A nanobody against a TusE/DsrC/DsvC family sulfur relay protein

The target is a bacterial sulfur relay protein of the TusE/DsrC/DsvC family.

Target sequence: MSESRARQVDLQLDGDGFLKTMSSWTRSMAVEVAERNGIGPLTDDHWKVIAFVRSSYQTYRTGPPVVKIARHTGLSAAQICRLFPCGVVKGAYRLAGLPRPAGCA

Starting nanobody, numbered sequentially rather than by an antibody scheme: EVQLVESGGGLVQPGRSLTLSCAASGFSIEDSIMGWYRQAPGKQRELVAAIDDDRIRYADSVKGRFTISRDNAKNSIYLQMNSLRPEDTALYYCAAILLRGAEFIKYWGQGTQVTVSS

Folding the sequences together gives this model.
């Protein structure tokens, strides 16, 4: 969007809410993005998922599928869907500060 | 208590092979992202290979020469290093990423030295 309101989070995000530089991510950014997207207060279970998504991306350079998130966090797929009803990409990946998924490869 | 113990390092001639082992205790490697990292003198620590279940990633510099594997029964991972080059000389570390509370924490072994020299 071309809005001229200059918030710290807006300056660091692309048009779809993905962080432009992963190293700029903070927990405060995740809270603000969650607020903008109707995700409720972030619970410990939200943070487990976000932390895994960040760790997995840092290792493999791709976002993890729900089955991997469930395996490593101890949460069921149903629990994860309730935490992120907008889906893993729009929810967990965005809150974890992953860059926009590449359209190639 | 989480412990990672590397072994199998040594001095070898270029073109030779080594197998590194990492024995894990205090957790099941099935619940972790496991990896090998290396640090050459004066350089930053870099990922060599990582594994969880069916996902494997190799650094471009080792692809085709190194193979990571795991043995769940022995709670261990391995790094088969073939066609070794002098630039592979480094301290090699085993690492595990584990859930602790609501955080994922990376644990490191003490490292095993690999030196590739004539």
């Amino acid at each position: 969007m071309s809005e001229s309101r200059a918030r710290q989070v807006d300056l660091q995000l692309d048009g779809d809410g993905f962080l432009k530089t992963m190293s700029s991510w903070t927990r405060s950014m995740a809270v603000e993005v969650a607020e903008r997207n109707g995700i409720g207060p972030l619970t410990d279970d939200h943070w487990k998922v976000i932390a895994f998504v960040r760790s997995s991306y840092q290792t493999y350079r791709t976002g993890p599928p729900v089955v991997k998130i469930a395996r490593h966090t101890g949460l069921s797929a149903a629990q994860i869907c309730r935490l992120f009803p907008c889906g893993v990409v729009k929810g967990a990946y965005r809150l974890a500060g992953l860059p926009r998924p590449a359209g190639c490869a | 208590e989480v412990q990672l113990v590397e072994s199998g390092g040594g001095l070898v001639q270029p073109g030779r092979s080594l197998t590194l082992s990492c024995a894990a205790s205090g957790f099941s490697i099935e619940d972790s992202i496991m990896g090998w990292y290396r640090q050459a003198p004066g350089k930053q620590r870099e990922l060599v290979a990582a594994i969880d279940d069916d996902r494997i990633r190799y650094a471009d510099s080792v692809k085709g020469r190194f193979t990571i594997s795991r043995d769940n029964a022995k709670n261990s991972i391995y790094l088969q290093m073939n066609s070794l080059r002098p630039e592979d000389t480094a301290l090699y570390y085993c690492a595990a990423i584990l859930l602790r509370g609501a955080e994922f924490i990376k644990y490191w072994g003490q490292g095993t030295q690999v030196t590739v020299s004539s």

Structures and outcomes alike are computed, not measured, so every verdict on binding is a prediction from a modeled interface.

The first mutant has methionine in place of Asp52, in the binder's CDR2, and predicted binding is reduced. The aspartate forms a salt bridge with target Lys68, lies against target Tyr60 and shares a backbone hydrogen bond with that tyrosine. Methionine is longer and has no charge to offer the lysine, which may account for the loss, although the mutant cannot be placed reliably on the target. The starting design remains the incumbent, the best design so far.

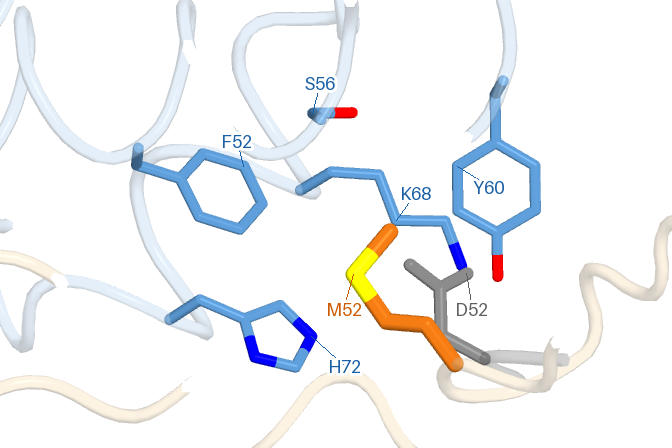
Methionine (orange) in place of Asp52 (gray), with target residues in blue, including Tyr60, Lys68 and His72. In every panel, a dashed line is a polar contact in that particular model; the description keeps to bonds found in a majority of the models.

With glycine in place of Arg55, also in CDR2, the nanobody scores below the incumbent. The arginine hydrogen-bonds to target Ser56 and rests on target Tyr60. No dependable complex emerges for the mutant, but glycine has no side chain to make such contacts and may also loosen the loop.

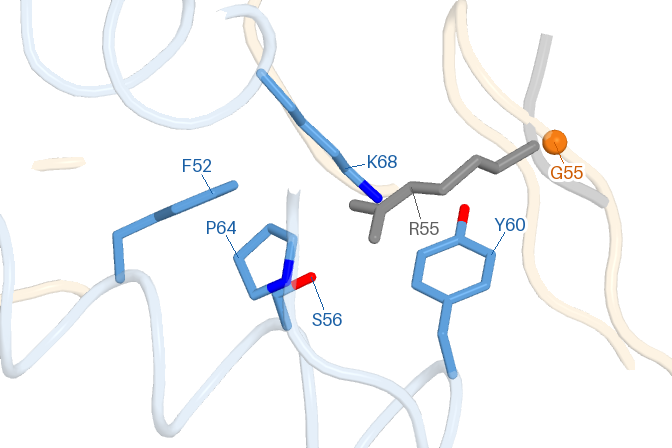
Glycine in place of Arg55, shown with target Ser56, Tyr60 and Pro64.

Glutamate in place of Asp52, together with leucine in place of Phe104 in CDR3, underperforms in silico. The phenylalanine covers a helical patch of the target made of Ala51, Phe52, His72 and Thr73. Leucine keeps the hydrophobicity without the ring, while glutamate keeps the charge of Asp52 but carries it farther from the backbone. The mutant's position is uncertain, and the loss cannot be assigned to either change.

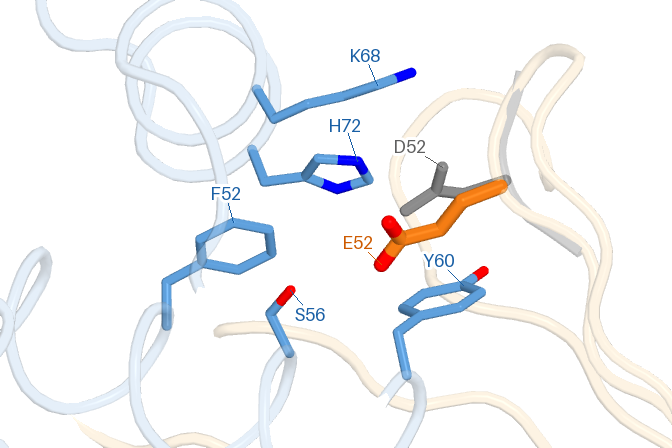
Glutamate in place of Asp52, laid onto the earlier design's pose, with target Tyr60, Lys68 and His72.

Glutamine in place of Ile97, in CDR3, is predicted to strengthen binding. Isoleucine only grazes target Ser55 and Thr59, whereas glutamine hydrogen-bonds to both. These hydroxyl-bearing residues lie about a helical turn apart, and an amide, which can both donate and accept hydrogen bonds, plausibly suits them better than a hydrocarbon does. Although binder Phe104 loses its contact with target Thr73, this mutant becomes the incumbent.

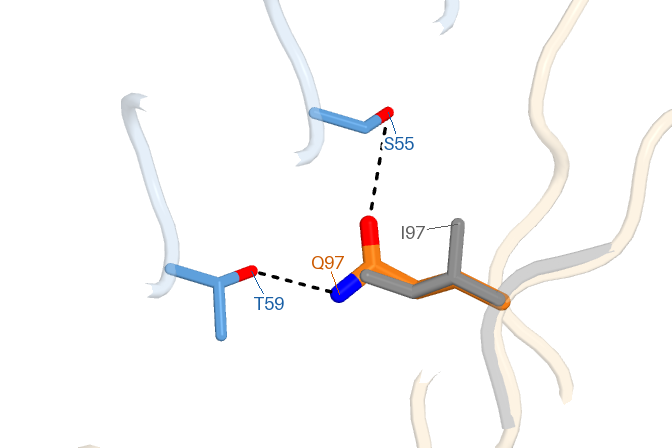
Glutamine in place of Ile97, with target Ser55 and Thr59.

Threonine in place of Asp52 scores far below the new incumbent. Here the aspartate has backbone hydrogen bonds to target Tyr60 and Lys68, besides its packing and salt bridge. Threonine is neutral and branches close to the main chain, so it may both forfeit the charge pairing and strain the loop. Without a trustworthy model of the complex, this remains an inference.

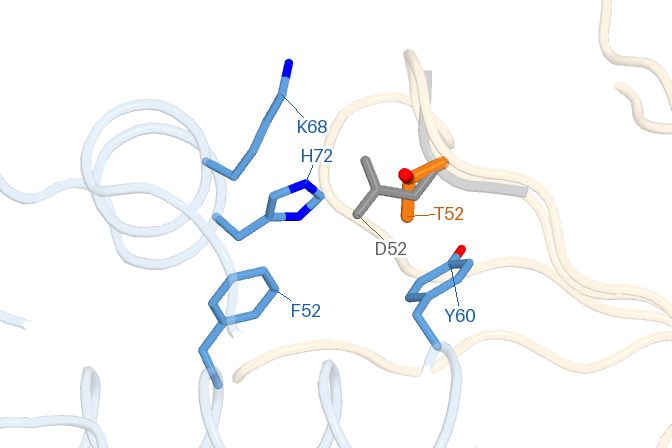
Threonine in place of Asp52, with target Phe52, Tyr60, Lys68 and His72.

When histidine stands in place of Arg57 in CDR2, predicted binding is reduced. The arginine hydrogen-bonds to the backbone of target Thr59 and lies along target Tyr60 and Arg61. Histidine retains only the tyrosine contact, while binder Asp52 gains a hydrogen bond to Tyr60. The reach of arginine appears to be worth more than relief from the like charge of Arg61.

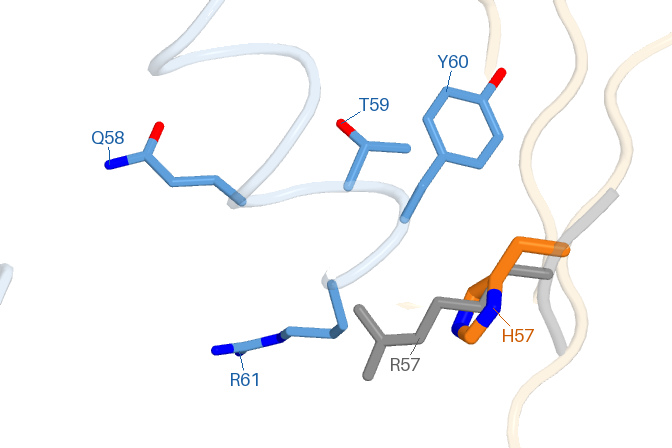
Histidine in place of Arg57, with target Gln58, Thr59, Tyr60 and Arg61.

A mutant with tyrosine in place of Asp52 and glutamine in place of Ile56 underperforms by a wide margin in silico. Ile56, also in CDR2, makes only glancing contact with target Tyr60, whereas Asp52 is closely engaged with target Tyr60 and Lys68. That makes the tyrosine the likelier cause, but the mutant has no settled placement and the pairing does not separate the effects.

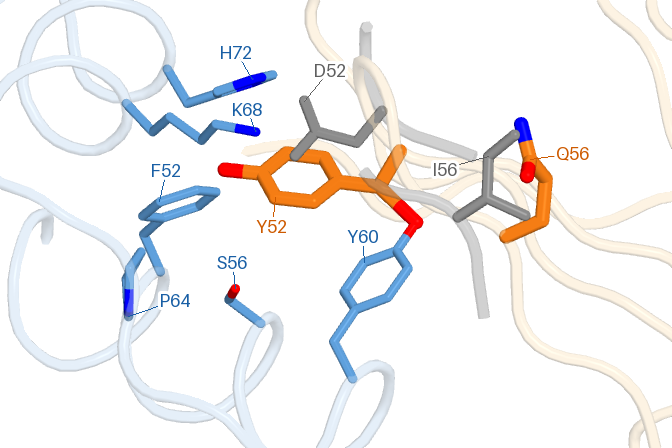
Tyrosine in place of Asp52 and glutamine in place of Ile56, with target Tyr60, Pro64 and Lys68.

Glutamine in place of Glu30 in CDR1, combined with leucine in place of Ala50 in CDR2, is predicted to weaken binding greatly. Glu30 has a backbone hydrogen bond to target Arg71, which glutamine could in principle preserve. Ala50 sets its methyl group against target Tyr60, where leucine may not fit. Crowding is only a conjecture, since the changes come together and the modeled arrangement is unreliable.

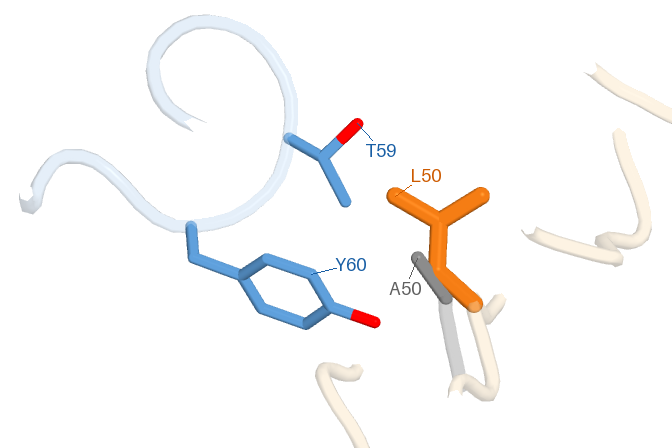
Leucine in place of Ala50, with target Thr59 and Tyr60.

With alanine in place of Ser32 in CDR1 and leucine in place of Asp52, the design scores below the incumbent. The serine brushes target His72, and the alanine has no consistent partner. Leucine nestles against target Phe52, Tyr60 and His72 and keeps the backbone hydrogen bond to Tyr60, but gives up both the salt bridge and the backbone bond to target Lys68. New contacts nearby, including a hydrogen bond from binder Asp53 to target His72, apparently do not compensate.

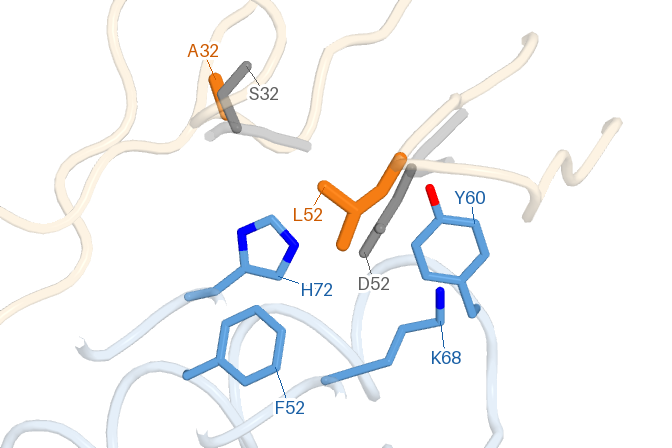
Leucine in place of Asp52 and alanine in place of Ser32, with target Phe52, Tyr60, Lys68 and His72.

Tyrosine in place of Asp52, now alone, sharply reduces predicted binding. This change is therefore enough for a large loss without any alteration of binder Ile56. The complex is again poorly defined, but a bulky neutral ring seems ill suited to the place that a short acid occupies beside target Tyr60 and Lys68.

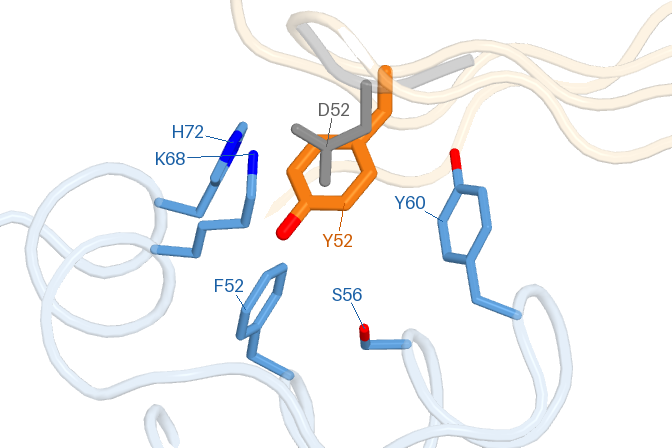
Tyrosine in place of Asp52, with target Phe52, Ser56, Tyr60, Lys68 and His72.

Threonine in place of Asp31, in CDR1, leaves predicted binding essentially unchanged. The aspartate skims target His72, and threonine is similarly light on target Arg71 and His72. Elsewhere, binder Asp53 settles against Arg71, binder Arg70 brings a like charge near that same residue, and binder Gln97 loses its hydrogen bond to target Ser55. These shifts may be minor or may cancel, and the incumbent keeps Asp31.

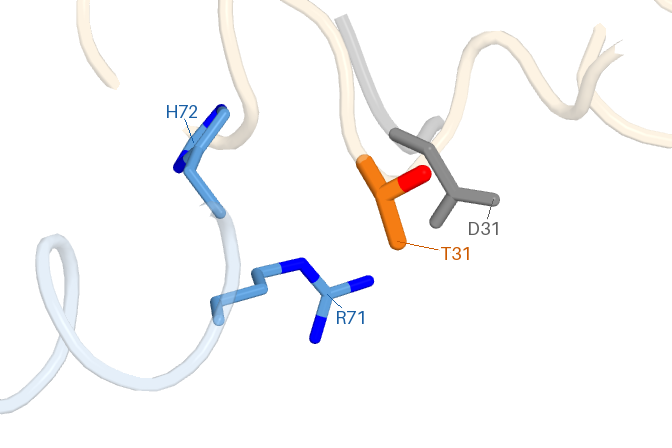
Threonine in place of Asp31, with target Arg71 and His72.

The mutant with serine in place of Phe104 outperforms the incumbent in silico. The ring lies across target Ala51, Phe52, Ser55 and His72, while serine stays against Ala51 and hydrogen-bonds to Ser55. CDR2 adjusts as well: binder Arg55 gains backbone hydrogen bonds with target Tyr60 and Thr62, and binder Asp52 leans on target Lys68 instead of Tyr60, losing its salt bridge. The benefit may come from the new hydroxyl bond, the wider resettling or both. Ser104 is carried forward with Gln97.

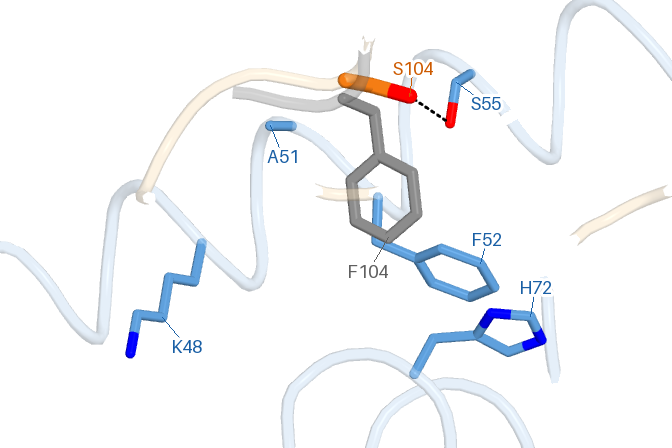
Serine in place of Phe104, with target Ala51, Phe52, Ser55 and His72.

Isoleucine in place of Arg55 is predicted to weaken binding severely. By now the arginine hydrogen-bonds to target Ser56 and Thr62 and stretches over target Tyr60 and Pro64. Isoleucine touches target Tyr60 and Lys68 and keeps the backbone bond to the tyrosine, but loses the other hydrogen bonds. Taken with the glycine mutant, this suggests that the site needs a long side chain with a polar tip to reach the target's loop.

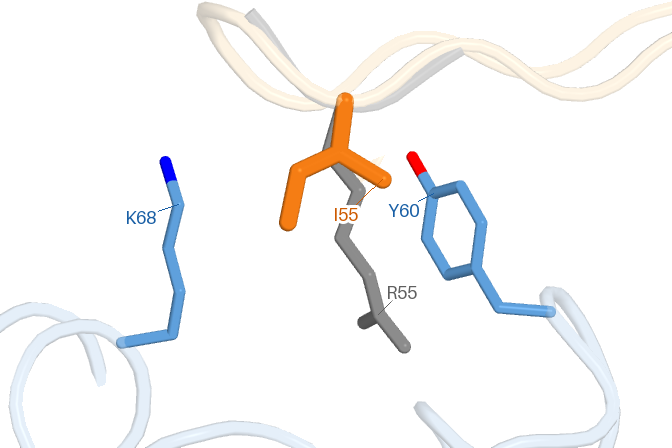
Isoleucine in place of Arg55, the old binder laid onto the new pose, with target Tyr60 and Lys68.

With alanine in place of Ser32 and valine in place of Ala102 in CDR3, predicted binding is improved. Binder position 32 stays in faint contact with target His72. Valine keeps the contact of Ala102 with target Trp47 and extends it to target Asp44, while binder Arg55 comes to rest on target Lys68. Fuller coverage of the helix by valine is a reasonable explanation, but neither change is tested alone. Both pass into the incumbent.

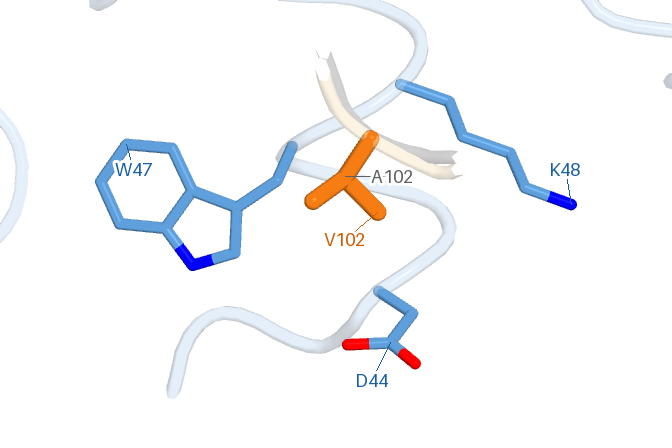
Valine in place of Ala102, with target Asp44, Trp47 and Lys48.

Tyrosine in place of Ala32 scores far below that incumbent. Despite its size, it makes no more of target His72 than alanine does. Backbone hydrogen bonds disappear between binder Glu30 and target Arg71 and between binder Asp52 and target Lys68, and binder Ile33 leaves target Phe52. The ring probably displaces its neighbors, at a cost that the restored salt bridge from Asp52 to Lys68 does not repay.

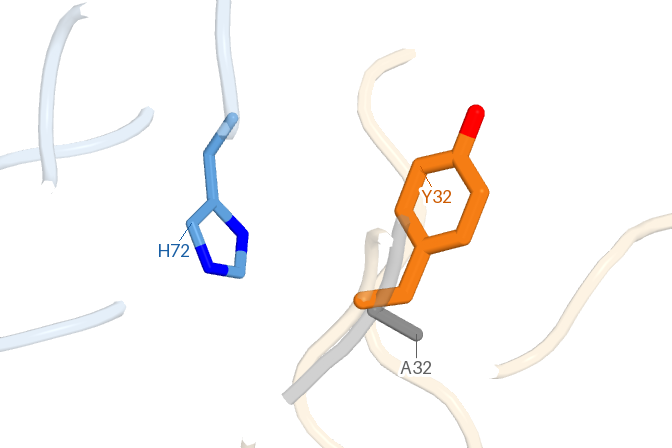
Tyrosine in place of Ala32, with target His72.

Aspartate in place of Gly101, in CDR3, greatly reduces predicted binding. The glycine is just within reach of target Lys48, so an acid might seem a good match, yet the mutant finds no convincing placement. The contacts do not explain this. Possibly the loop needs a backbone conformation that glycine adopts more easily.

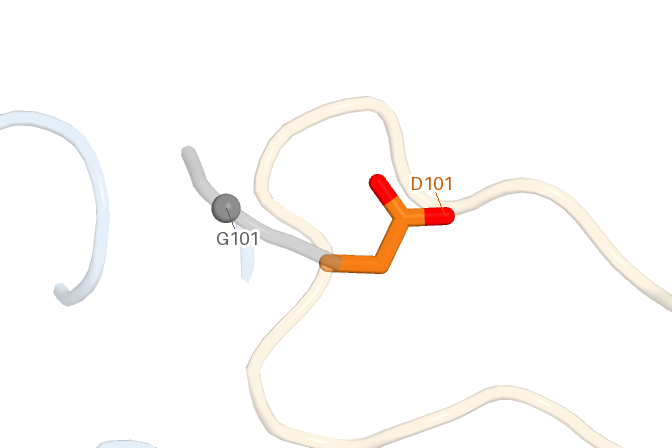
Aspartate in place of Gly101, laid onto the earlier design's pose, with no target residue near enough to draw.

Leucine in place of Arg57, with phenylalanine in place of Leu99 in CDR3, underperforms heavily in silico. A leucine side chain cannot reproduce the arginine's hydrogen bond to the backbone of target Thr59. Leu99 fits against target Lys48 and Thr73, where a rigid ring may be too large. Either change could be responsible, and the modeled complex is too uncertain to decide.

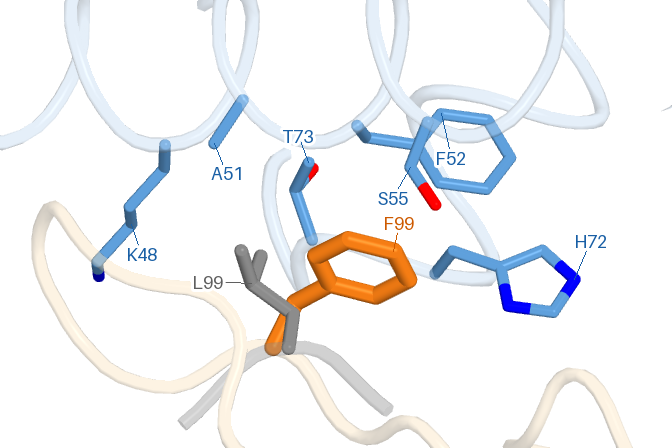
Phenylalanine in place of Leu99, with target residues including Lys48, Phe52 and Thr73.

The best design overall carries alanine in place of Ser32, glutamine in place of Ile97, valine in place of Ala102 and serine in place of Phe104. It scores far above the starting nanobody, and its interface is predicted with confidence.

Final sequence: EVQLVESGGGLVQPGRSLTLSCAASGFSIEDAIMGWYRQAPGKQRELVAAIDDDRIRYADSVKGRFTISRDNAKNSIYLQMNSLRPEDTALYYCAAQLLRGVESIKYWGQGTQVTVSS

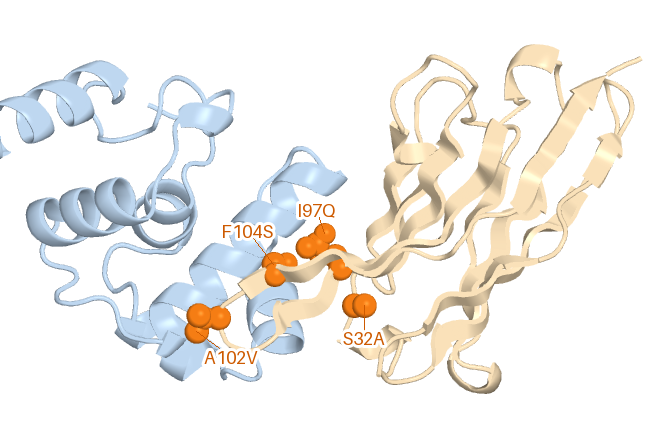
The whole final complex, with the target pale blue, the binder pale orange and the side chains that differ from the start as orange spheres.

The predictions favor a binder whose CDR2 gathers around target Tyr60 and Lys68. At binder position 52 they prefer aspartate: every mutant that replaces it scores lower, and since the best design lacks its salt bridge, compact shape and hydrogen bonding may matter as much as charge. They favor arginine at 55 and 57, apparently for its reach to the target's hydroxyl and backbone groups between Ser56 and Gly63. In the final model, binder Ile33 and Ala50 add nonpolar contact with Tyr60, and binder Asp54 and Asp31 pair with target Lys68 and Arg71, respectively, though position 31 tolerates threonine in an earlier incumbent.

Along the target's helical face from Asp44 to Thr59, the predictions favor polar CDR3 side chains near target Ser55: serine at 104 and glutamine at 97, although the glutamine only rests against that serine in the final model. Moderate aliphatic side chains accompany them, with binder Leu99 on target Lys48 and Thr73 and binder Val102 on target Asp44 and Trp47. Binder positions 32 and 101, and perhaps 50, are best kept small. What the predictions disfavor is an aromatic ring at 32 or 52, an acid at 101, and shorter substitutes for the CDR2 arginines.